# Changing a minibinder against an AraC-family transcriptional regulator from Pasteurellaceae

Target sequence: MARFFVTSPHREGGQAQFIEQPLPRKTSNENINQLLDYLRENLQSPHSVNELATRLAMSRSTFTRHFRKATGMSVAQWLIETRLQKGRDLLESSQLTIENIAEQIGFKSAVGFRQHFLKKHQISPKAWRKQFSIRSS

Starting binder sequence: SDDADDTEGLSDSEQLSRAFAGYVAAALDTAPIEEPDGPDSDRLVARYLREGLREFLEYRRRFLRARRAQ

The two are predicted to dock like this:
């Protein structure tokens, strides 16, 4: 009766017949919130949509839909924004070089970090530090 | 170091080349997150590079306009 479900586990494995829906996964909000906490604590590590979807036992399409519903943005947007926030905090609170900050927050290079920062804030990380650090020089 | 007076003393060509590298690097940060390896990987990389190129060309236009304004 309920075999024509909007849920699509049948897409996997080429099911010729429908059986009862598999047991529900954990609620999508609880899974995504736990993932966000994990990401915040592991920003330095490389991440990908496929890795994260696999971690939650979801297809890529299901995962990206749930992630966007929960956060309002793509995984890439969210990671970049979150890394920039931590980078901004480090610019204000430390004397770490721009290169060291980029590495600590998970950018592949200072070049990429500077460009993302400039796009977001309209000024360079160096200019930001000069303007908003509690110590100037 | 990475803060070696980023644009100080650079010619226009050197500043534009450095900016271009920045737009490319930023575009390439996104692609491995979205599609690290797969049949559409090159197409996704190309898409992000085209976006980065468009942004760079807008920057270049503003850069050249500012130089002419004296």
């Amino acid at each position: 009766m309920a075999r024509f479900f909007v849920t699509s586990p049948h897409r996997e494995g080429g099911q010729a017949q429908f059986i009862e829906q598999p047991l529900p996964r954990k609620t999508s909000n609880e899974n995504i919130n736990q993932l966000l906490d994990y990401l915040r604590e592991n920003l330095q590590s490389p991440h990908s949509v496929n890795e994260l979807a696999t971690r939650l036992a979801m297809s890529r399409s299901t995962f990206t839909r749930h992630f966007r519903k929960a956060t309002g943005m793509s995984v890439a947007q969210w990671l970049i924004e979150t890394r920039l926030q931590k980078g901004r905090d480090l610019l204000e609170s430390s004397q770490l070089t721009i290169e060291n900050i980029a590495e600590q927050i998970g950018f592949k290079s200072a070049v990429g970090f500077r460009q993302h920062f400039l796009k977001k804030h309209q000024i360079s990380p160096k200019a930001w530090r000069k303007q908003f650090s509690i110590r100037s020089s | 170091s990475d803060d070696a007076d980023d644009t100080e003393g650079l010619s226009d060509s050197e500043q534009l080349s450095r900016a271009f590298a920045g737009y490319v690097a930023a575009a390439l940060d996104t692609a491995p997150i979205e599609e690290p390896d797969g049949p559409d990987s090159d197409r996704l990389v190309a898409r992000y590079l085209r976006e980065g190129l468009r942004e760079f060309l807008e920057y270049r236009r503003r850069f050249l306009r500012a130089r002419r304004a004296q």

All structures and binding changes described here were predicted computationally, not observed in experiments.

## Round 1: D2E and E34P

The binder's D2, in the N-terminal loop, lay against the target's I98. E34, in the first helix, made a salt bridge to the target's R60 and hydrogen bonds to R60 and A76. With D2E and E34P in place, the binder was predicted to fall far below the starting design. No reliable pose emerged. Proline removes a charge and strains helices, making it the likelier cause, but neither change was tested alone.

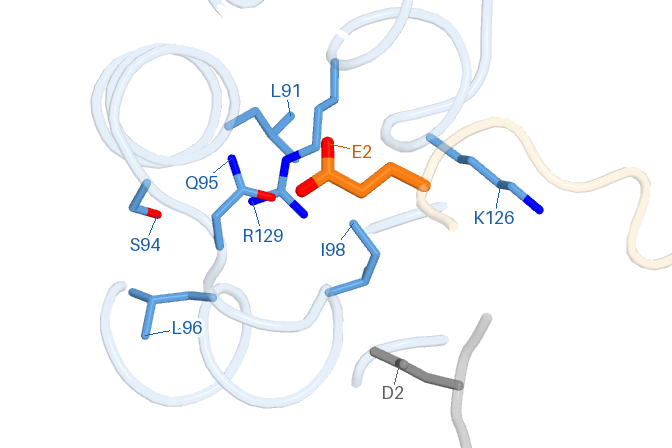
D2E overlaid on the earlier pose near the target's I98 and K126, with the old side chain gray, the new one orange and target residues blue. Each close-up shows one of several predicted models, with close polar atoms joined by dashes; the text goes by what most predictions agree on, which may be fewer bonds.

## Round 2: L28Y

L28, in the first helix, only grazed the target's K108. For L28Y, predicted binding was about the same as for the running best. Tyrosine also just brushed K108, so its ring apparently added little. Leucine stayed.

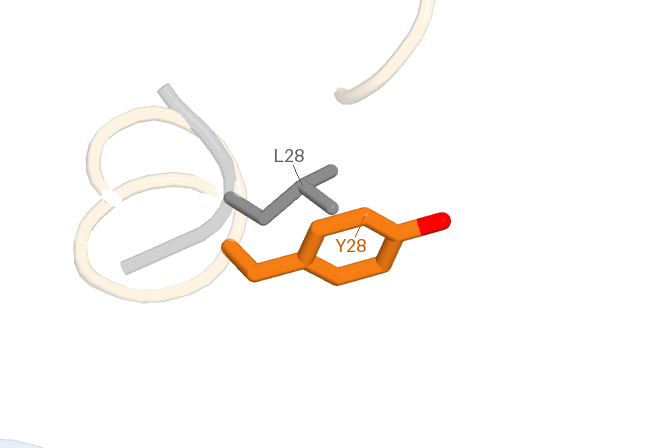
L28Y, with no target residue close enough to be drawn.

## Round 3: D29E

D29, in the first helix, rested on the target's H116 and hydrogen-bonded to it. D29E was predicted to enhance binding and became the running best. Glutamate packed against the target's F107, K108, G112 and H116 and hydrogen-bonded to the backbone of K108 and S109. Its extra methylene probably brought the carboxylate within reach of those backbone NH groups. The binder's E34 also gained a hydrogen bond to the target's S74.

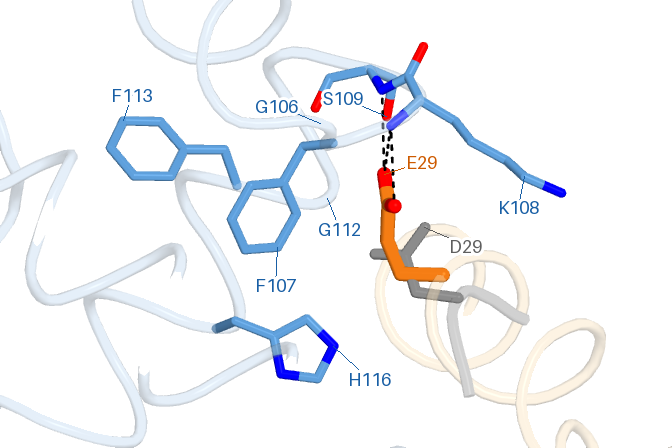
D29E among the target's F107, K108, S109, G112 and H116.

## Round 4: E29W

E29W replaced the glutamate that had reached the target's K108–S109 backbone. With it, the binder was expected to underperform the running best by a wide margin. The complex could not be placed confidently. Tryptophan cannot accept the same hydrogen bonds and was probably too bulky for the site, so E29 remained.

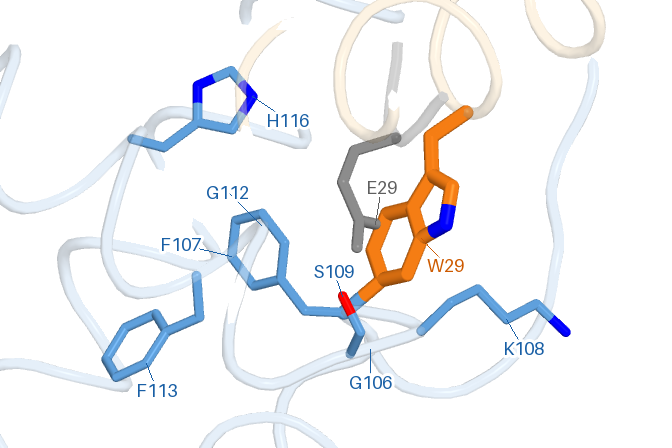
E29W beside the target's F107, K108, S109 and H116.

## Round 5: E34K

E34 now hydrogen-bonded to the target's S74 and A76 and, through its own backbone, to R60. For E34K, computed binding was much weaker than for the running best, and the change was dropped. No dependable pose was found. Lysine would put a positive charge near R60, suggesting repulsion.

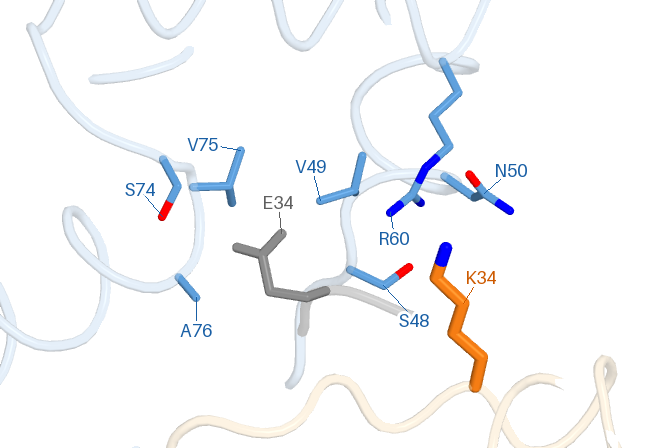
E34K overlaid on the earlier pose near the target's R60, S74 and A76.

## Round 6: A26R and E35T

A26, in the first helix, sat against the target's Q115 and H116, its backbone hydrogen-bonded to H116. E35, in the following loop, had little contact with the target's R60. Together, A26R and E35T were predicted to reduce binding sharply, and neither was kept. In a different pose, R26 paired with the target's E81 but pressed against the like-charged K120, while T35 made no lasting contact. Arginine may not have fitted alanine's space, though the two effects could not be separated.

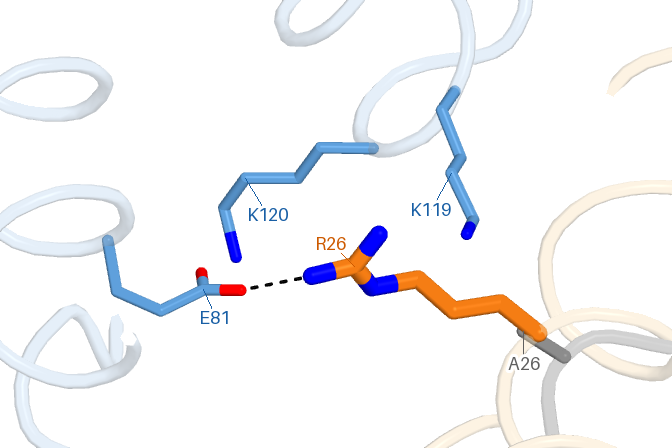
A26R near the target's E81, K119 and K120, with the old binder laid onto the new pose.

## Round 7: A21I

A21, in the first helix, lay at the edge of the target's V111. With A21I, the binder was predicted to outbind the running best and took its place. Isoleucine still only skimmed V111, so its own contacts did not explain the gain. Elsewhere, the backbone of the binder's S1 hydrogen-bonded to the target's E99, P32 met K108, and E34 traded its bond to S74 for a salt bridge to R60.

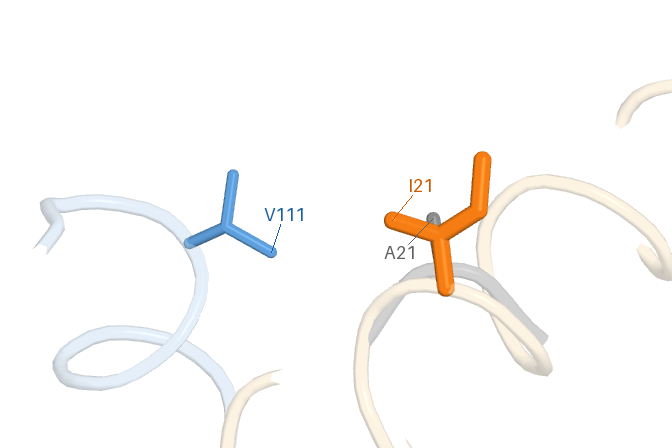
A21I beside the target's V111.

## Round 8: Y23S

Y23, in the first helix, leaned on the target's Q115. For Y23S, modelled binding dropped far below the running best, so tyrosine was retained. Serine scarcely reached Q115. The binder's I33 lost its backbone bond to the target's V49 and its packing on V75, while L28 and I33 picked up K108 and P32 released it. The ring may therefore have helped seat the whole helix.

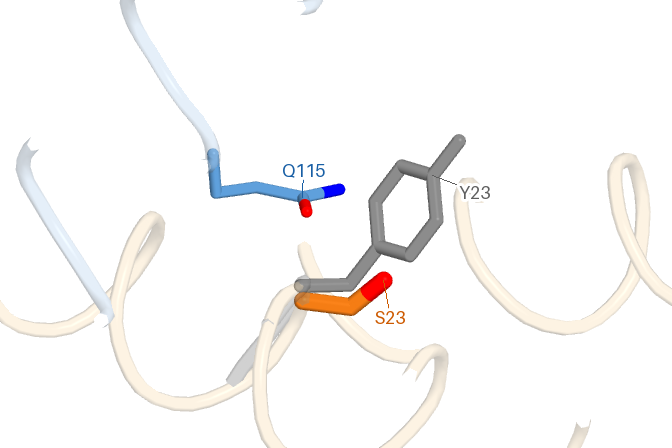
Y23S beside the target's Q115.

## Round 9: E29D

E29 packed between the target's F107, K108, G112 and H116, hydrogen-bonding to K108 and S109. The reversion E29D was predicted to reduce binding and was discarded. Aspartate contacted only H116. With charge unchanged, this again pointed to reach as glutamate's advantage.

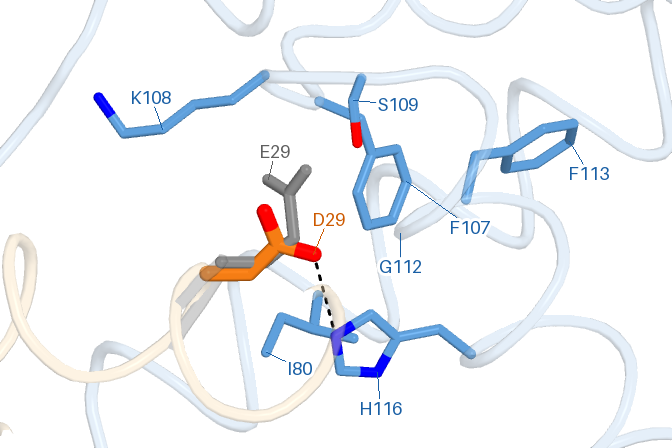
E29D near the target's K108, S109 and H116.

## Round 10: D5L

D5, in the N-terminal loop, formed a salt bridge with the target's R114, packed against S124 and K126, and hydrogen-bonded to the K126 backbone. With D5L, the binder was expected to fall well short of the running best, so D5 stayed. The pose shifted, leucine found no stable contact, and the binder's S1 and D2 lost their hold on the target's E99, R114 and K126. The carboxylate had probably tethered the loop to this basic patch.

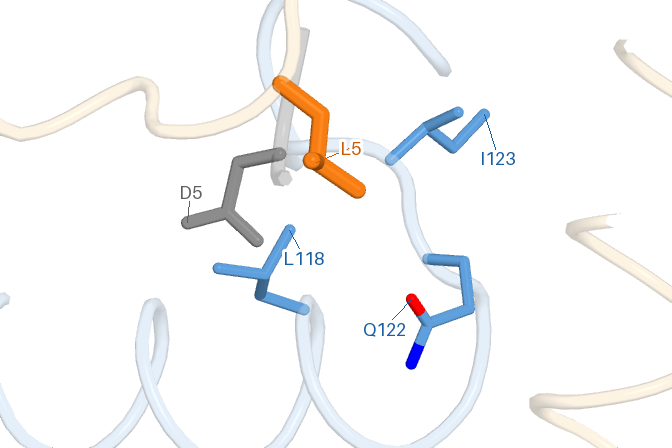
D5L near the target's L118, Q122 and I123, with the old binder laid onto the new pose.

## Round 11: D5E and E29A

D5 engaged the target's R114 and K126, and E29 its K108–S109 backbone. For D5E with E29A, predicted binding weakened relative to the running best, and both were dropped. The binder adopted another pose, with E5 making no persistent contact and A29 just brushing the target's K120. Alanine lacks glutamate's hydrogen bonds, and a longer acid may have fitted position 5 poorly, but their shares were unresolved.

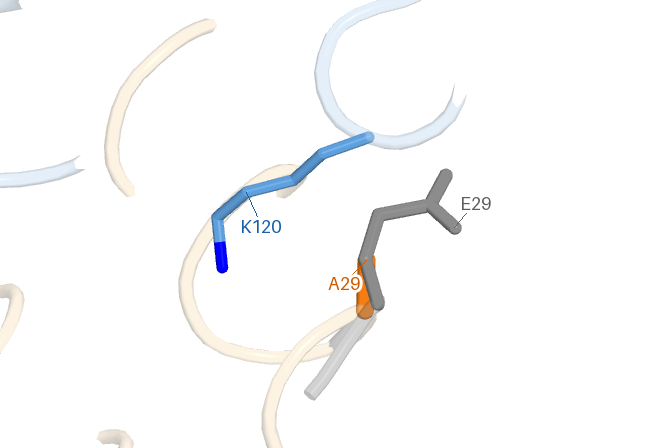
E29A near the target's K120, with the old binder laid onto the new pose.

## Round 12: T30L and P32A

Both residues lay in the first helix, T30 lightly touching the target's A76 and H116, and P32 resting on its K108. T30L with P32A was predicted to enhance binding, giving a new running best. L30 packed against A76 and H116, A32 only grazed the target's H47, S48 and K108, and the binder's I33 gained contact with the target's I80. Leucine may have filled a gap and alanine may have relaxed the helix, but neither could be credited alone.

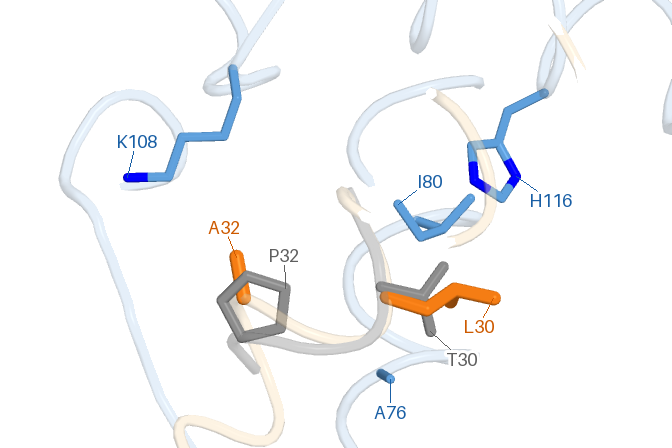
T30L and P32A near the target's A76, I80, K108 and H116.

## Round 13: I33V

I33, late in the first helix, packed against the target's V75, A76, L79 and I80 and shared a backbone hydrogen bond with V49. With I33V, the binder was predicted to roughly match the running best. Valine lost only the I80 contact, suggesting that the remaining hydrophobic packing sufficed. Isoleucine was carried forward.

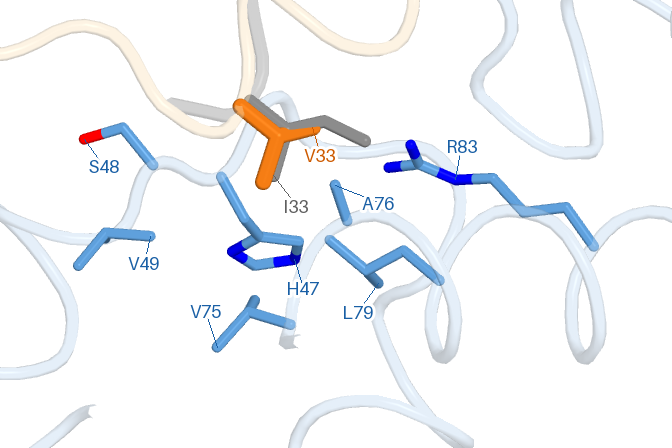
I33V near the target's V49, V75, A76 and L79.

## Round 14: L44V

L44, in the second helix, made marginal contact with the target's R60. For L44V, computed binding was essentially unchanged, and the running best stood. Valine had no regular target contact, so the lost touch probably mattered little.

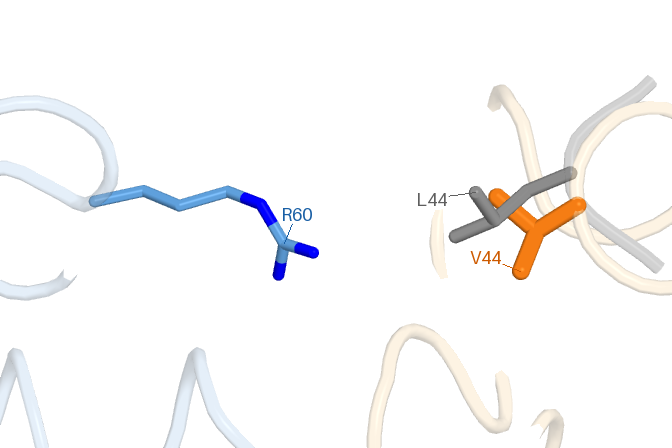
L44V near the target's R60.

## Round 15: D3I

D3, in the N-terminal loop, had no consistent contact with the target. D3I was predicted to do little to binding and was not adopted. Isoleucine found no partner either, suggesting that this position lay outside the interface.

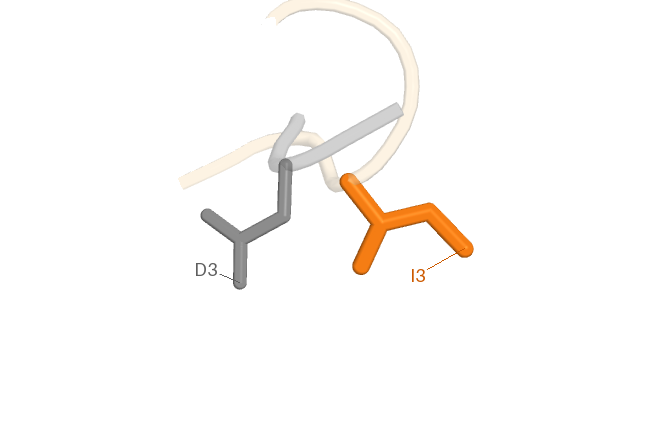
D3I, with the old binder laid onto the new pose and no target residue close enough to be drawn.

## Round 16: D3I and A26P

D3 remained free of the target, while A26 nestled against its Q115 and H116. With D3I and A26P, the binder was predicted to trail the running best by far, and both were discarded. No trustworthy pose resulted. Because D3I alone had been neutral, proline was the likely cause, since it lacks the backbone NH needed within a helix.

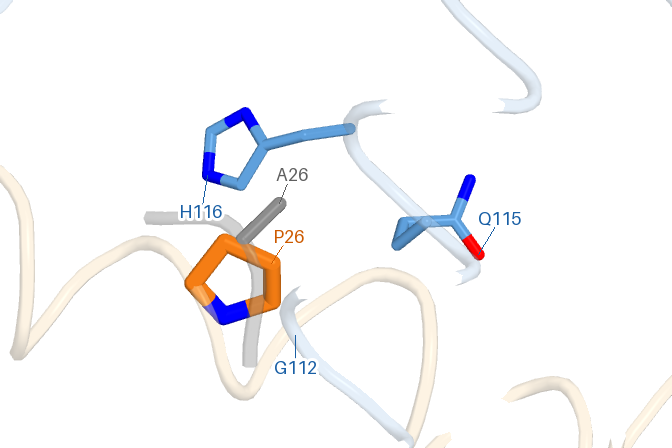
A26P beside the target's G112, Q115 and H116.

## The resulting design

The best design came from round 12 and carried A21I, D29E, T30L and P32A. It had a confidently modelled interface and was predicted to bind far better than the starting design.

Final binder sequence: SDDADDTEGLSDSEQLSRAFIGYVAAALELAAIEEPDGPDSDRLVARYLREGLREFLEYRRRFLRARRAQ

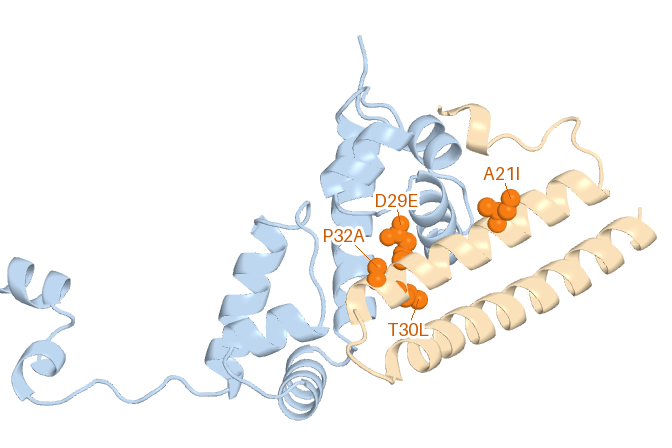
The final complex, with the target pale blue, the binder pale orange and side chains that differ from the start as orange spheres.

## What this target wants from a binder

The predictions favored an intact first helix flanked by well-placed acids. The binder's E29 reached the target's K108–S109 backbone, D5 engaged R114 and K126, and E34 paired with R60. E55, never varied, paired with the target's K119.

Along that helix, they favored the large Y23 against the target's Q115, the small A26 beside H116, and a branched hydrophobic residue at 33, isoleucine or valine, against V75, A76 and L79. I21 was preferred for unclear reasons, and L30 and A32 as a pair. Positions 3, 28 and 44 tolerated the changes tried.

The predictions argued against shortening or enlarging E29, making position 5 hydrophobic, reversing the charge at 34, shrinking Y23 or putting proline at 26. Arginine at 26 and proline at 34 were also suspect, though each was tested only alongside another change.